# Mutating a minibinder against tRNA-specific adenosine deaminase

The binder covered a patch of *Haemophilus influenzae* tRNA-specific adenosine deaminase where largely nonpolar helices meet loops bearing aromatic and charged side chains. All structures and binding effects described here were computed, and none was measured.

Target sequence: MDAAKVRSEFDEKMMRYALELADKAEALGEIPVGAVLVDDARNIIGEGWNLSIVQSDPTAHAEIIALRNGAKNIQNYRLLNSTLYVTLEPCTMCAGAILHSRIKRLVFGASDYKTGAIGSRFHFFDDYKMNHTLEVTSGVLAEECSQKLSTFFQKRREEKKIEKALLKSLSDK

Starting binder, 64 residues: DEEEEEEKAFRIFLLFAAGYLLMLGGEDEFDEEEYERELRDFAREDLGVSEEVAERMIERVKNL

Each step mutated the parent sequence, meaning the best binder up to that point.

## 1. I12L and E34D

In the binder's first helix, I12 lay against target Y128 and M130, while E34 in the second grazed target Y77. Predicted affinity rose, and both mutations were kept. L12 retained the old contacts and added target F124 and F125, while D34 had no stable partner. Leucine may have fitted this aromatic patch better, though neither mutation was tested alone.

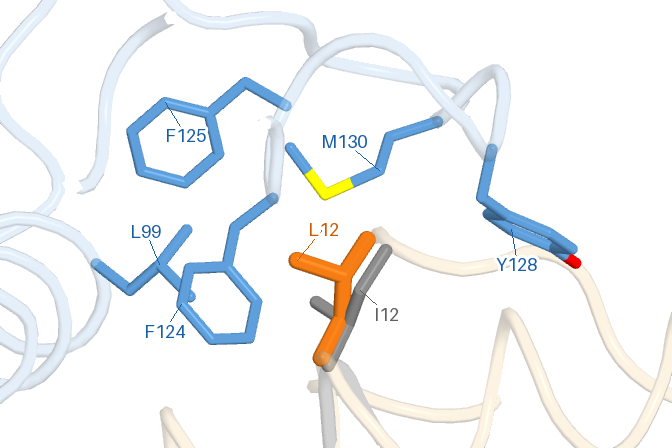
I12L, with the old side chain gray, the new one orange, and target L99, F124, F125, Y128 and M130 blue. Throughout, dashed lines are the polar contacts of just the one model drawn; the discussion ignores those that don't recur across predictions.

## 2. L22V and E27K

Binder L22 touched target T59 and M93 and made a backbone hydrogen bond to R68; the binder's loop residue E27 had no lasting contact. The pair gave a better predicted binder and became the parent sequence. V22 kept M93 and the R68 bond but lost T59, and K27 stayed unengaged. These contacts did not explain the gain.

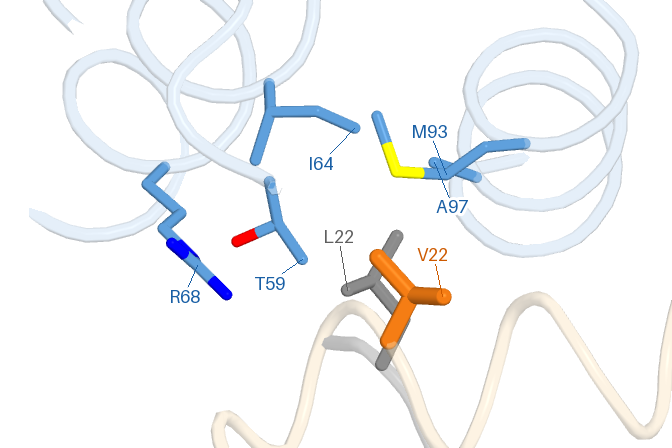
L22V beside target T59, I64, R68, M93 and A97.

## 3. E5Q

Binder E5 rested against target Y128. Predicted affinity was essentially unchanged, so the parent sequence stood. Q5 only brushed Y128, while contacts elsewhere came and went. The negative charge here appeared to matter little.

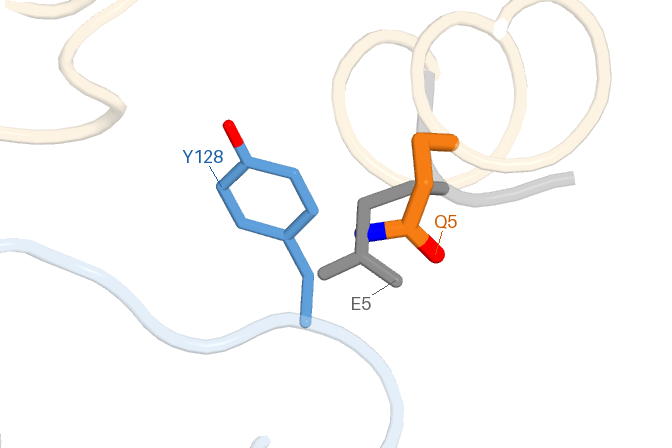
E5Q beside target Y128.

## 4. F42V and L47S

In the binder's second helix, F42 covered target L99 and M130, and L47 met target Y128 and M130, with a backbone hydrogen bond to Y128. Predicted affinity fell sharply, and the pair was discarded. The binder could no longer be placed reliably. Shrinking both hydrophobic side chains around M130 plausibly removed an anchor, but their separate effects were unknown.

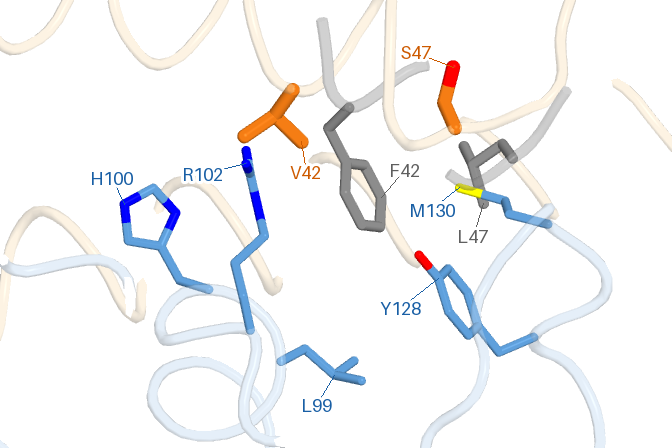
F42V and L47S with target L99, H100, R102, Y128 and M130.

## 5. F16S

Binder F16, in the first helix, leaned on target L99, H100 and R102. The mutant was predicted to bind slightly more tightly and was carried forward. S16 only skimmed target G96, L99 and H100, but binder V22 reached target I64 and binder E45 formed a salt bridge with target R78. Removing the ring may have let the helices settle a little better.

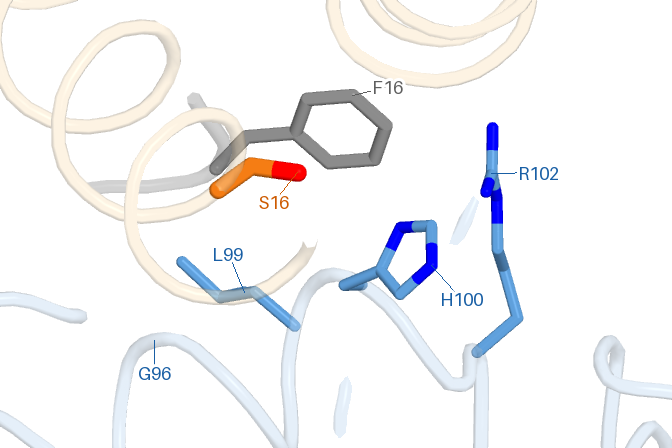
F16S near target G96, L99, H100 and R102.

## 6. Y20T and G25W

Binder Y20 sat against target H100, and G25, in a binder loop, lightly touched target R68. The result was a far poorer predicted binder and was dropped. T20 kept the H100 contact and added a hydrogen bond to it, W25 merely grazed target D57 and R68, and binder E38 lost its salt bridge to target R78. Losing either the tyrosine ring or glycine's flexibility could have contributed.

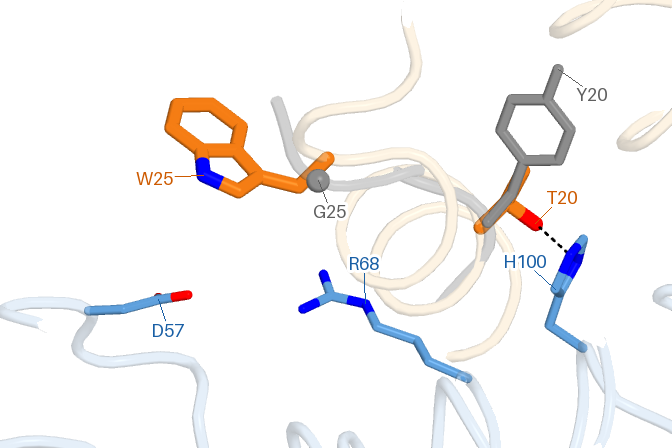
Y20T and G25W with target D57, R68 and H100.

## 7. S16L and G19Q

Binder S16 made glancing contact with target G96, L99 and H100, as did binder G19 with target G96, A97 and H100. The mutant was predicted to bind far more weakly and was not kept. No trustworthy binding arrangement emerged. Glycine lets helices approach closely, so glutamine may have found no room, although the leucine could also have been responsible.

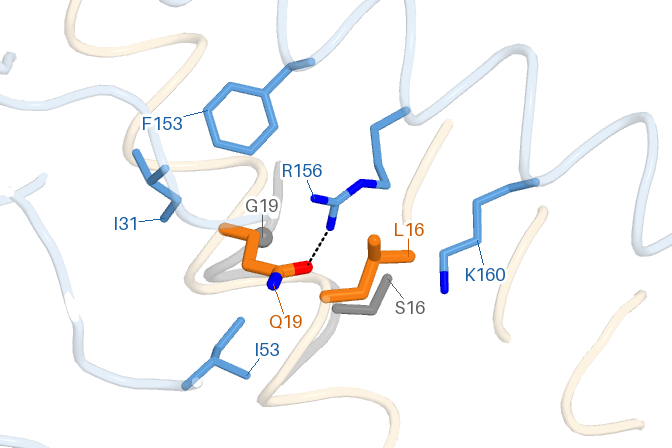
G19Q and S16L, with the old binder laid onto the new pose, near target I31, I53, F153, R156 and K160.

## 8. S16Y and E38D

Binder S16 skimmed the target around H100. Binder E38 lay against target Y77, hydrogen-bonded to it, and formed salt bridges with target R78 and R102. Predicted affinity fell slightly, leaving the parent sequence in place. Y16 touched target L99 and H100 and hydrogen-bonded to H100 and R102, while D38 kept only the Y77 bond. Binder D41 and E45 also lost their bridges to R78. Tyrosine's new bonds may have partly offset a weakened charge network.

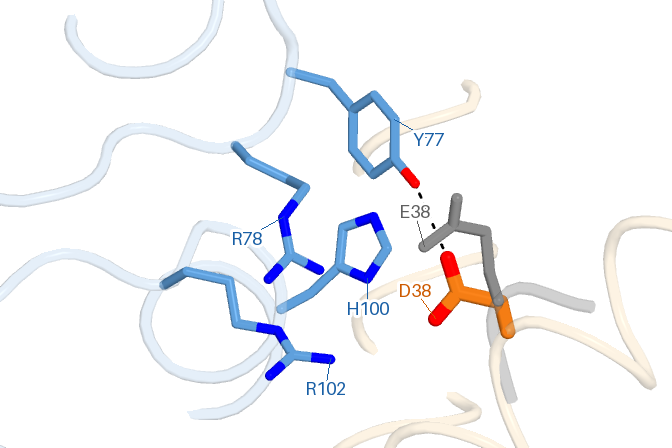
E38D with target Y77, R78, H100 and R102.

## 9. S16F and E38D

These mutations again replaced the lightly engaged binder S16 and binder E38, the partner of target Y77, R78 and R102. They made a poorer predicted binder, which was set aside. F16 regained target L99, H100 and R102, while D38 held the salt bridges but lost Y77. Phenylalanine alone had been only slightly unfavorable in step 5, so the shorter acid probably added to the cost. In neither pairing did aspartate reach all of glutamate's partners.

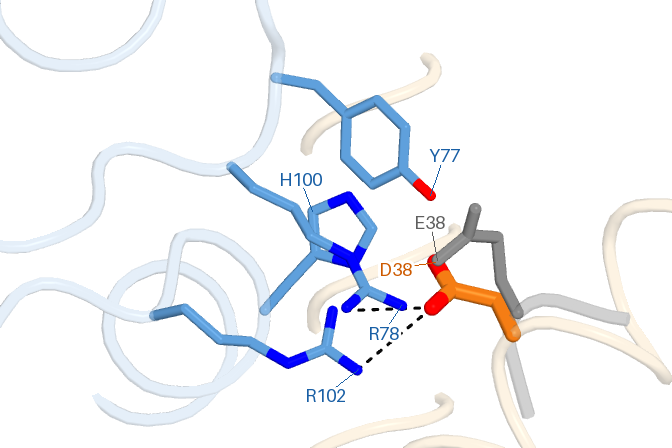
E38D beside target Y77, R78, H100 and R102.

## 10. G25L

Binder G25 had only marginal contact with target R68. With leucine there, predicted affinity fell, and glycine stayed. L25 reached target T59, but binder L12 lost target F125 and binder L15 lost target T92 and A95. Bulk in this loop may have shifted the binder's seating, a reading also compatible with step 6.

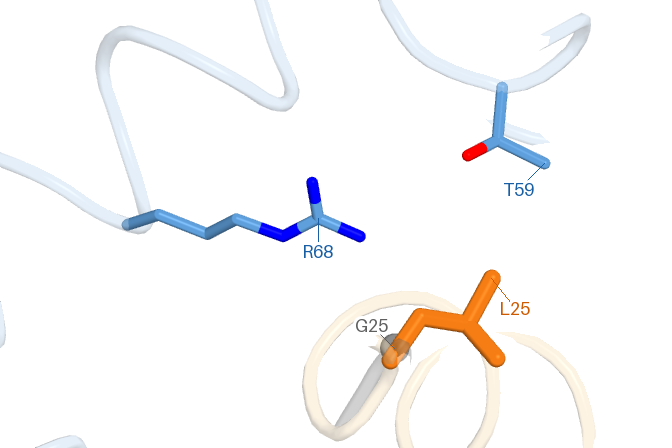
G25L near target T59 and R68.

## 11. A9V and D46G

Binder A9 nestled against target Y128, while binder D46 formed a salt bridge with target R102 and a backbone-to-backbone hydrogen bond with target N131. A large fall in predicted affinity ruled the pair out. V9 had no persistent contact, G46 only brushed target R102 and T133, and binder K8 lost target D127 and Y128. Valine may have crowded a tight spot, and glycine removed a charge and perhaps loosened the helix.

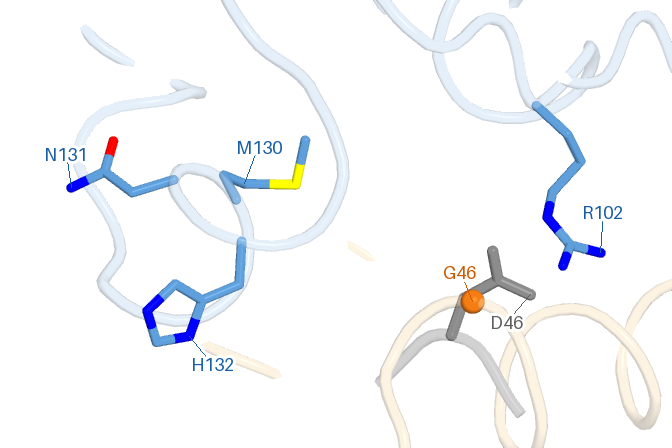
D46G with target R102, M130, N131 and H132.

## 12. E38F

Binder E38 linked target Y77, R78 and R102. The phenylalanine mutant was predicted to bind more weakly and was rejected. F38 lay against target H100 instead, binder D41 lost its bridge to target R78, and binder F42 lost target L99 and M130. A nonpolar ring apparently could not replace an acid beside these arginines.

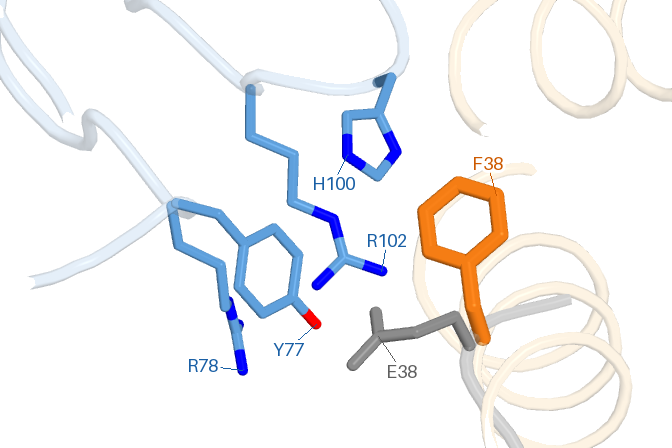
E38F among target Y77, R78, H100 and R102.

## 13. M23Y and L64Q

Binder M23 sat among target I64, L67, R68, A97 and H100, whereas the binder's terminal L64 had no regular partner. Predicted affinity fell, and neither mutation was retained. Y23 touched target R68 and Y77, with a backbone hydrogen bond to R68, and Q64 remained unengaged. The rigid ring probably suited this nonpolar pocket less than flexible methionine, though the step did not isolate it.

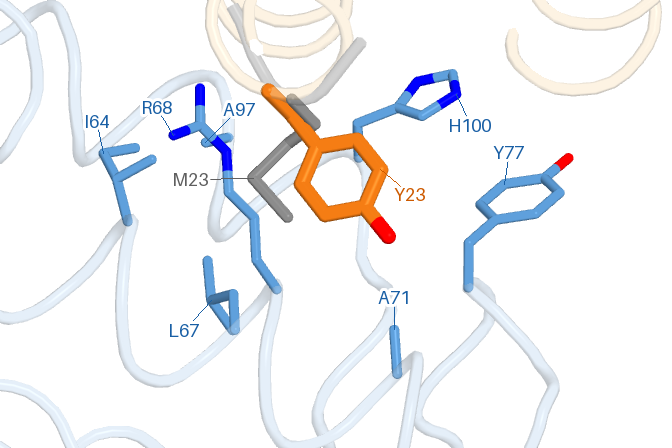
M23Y with target I64, L67, R68, A71, Y77, A97 and H100.

## 14. L15Y

Binder L15 fitted among target T92, A95, G96, L99 and F124. Tyrosine made a poorer predicted binder, so leucine remained. Y15 kept only T92 and F124, binder L12 lost target F125, and binder M23 lost target I64 and H100. The larger side chain may have propped the first helix away from the surface.

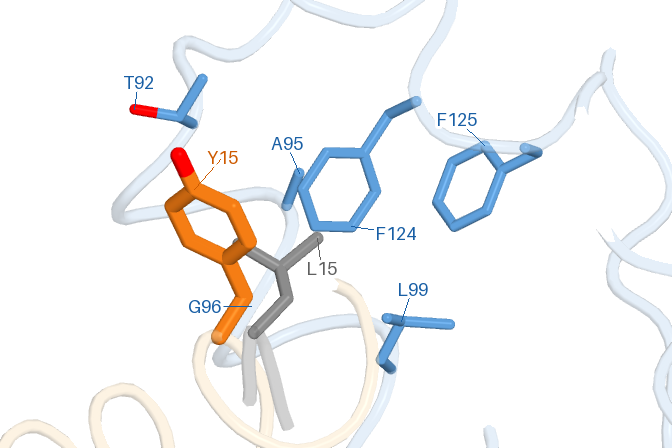
L15Y among target T92, A95, G96, L99, F124 and F125.

## The resulting design

The best design came from step 5 and carried I12L, F16S, L22V, E27K and E34D. It was predicted to bind far more tightly than the start, with moderate confidence in the modelled interface.

Final sequence: DEEEEEEKAFRLFLLSAAGYLVMLGGKDEFDEEDYERELRDFAREDLGVSEEVAERMIERVKNL

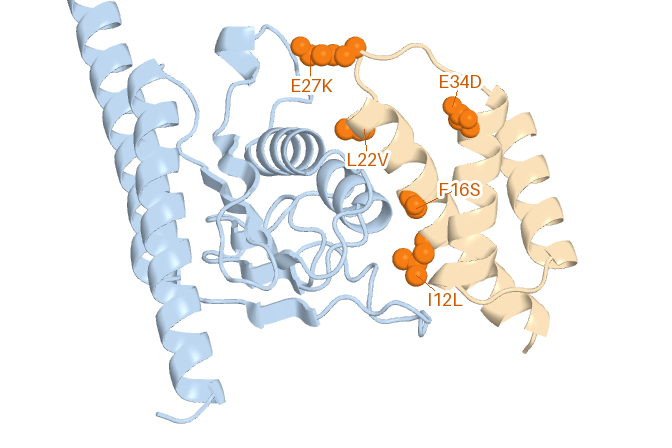
The final complex, with the target pale blue, the binder pale orange and side chains that differ from the start as orange spheres.

## What this target wants

On the binder's first helix, the predictions favored medium-sized hydrophobic side chains: L12 against target F125, Y128 and M130, L15 against the target helix around G96, and M23 between target I64 and H100. Serine was slightly preferred to phenylalanine at binder position 16.

On the second helix, they favored binder F42 and L47 around target M130, and acids facing target R78 and R102, notably glutamate at binder position 38, alongside D41, E45 and D46. Support for binder A9, L12, G19, Y20, V22, M23, F42, D46 and L47 came only from paired mutations.

The predictions disfavored aromatic rings at binder positions 15, 38 and probably 23, bulk in place of G25 and possibly G19, and shrinking F42 and L47 together.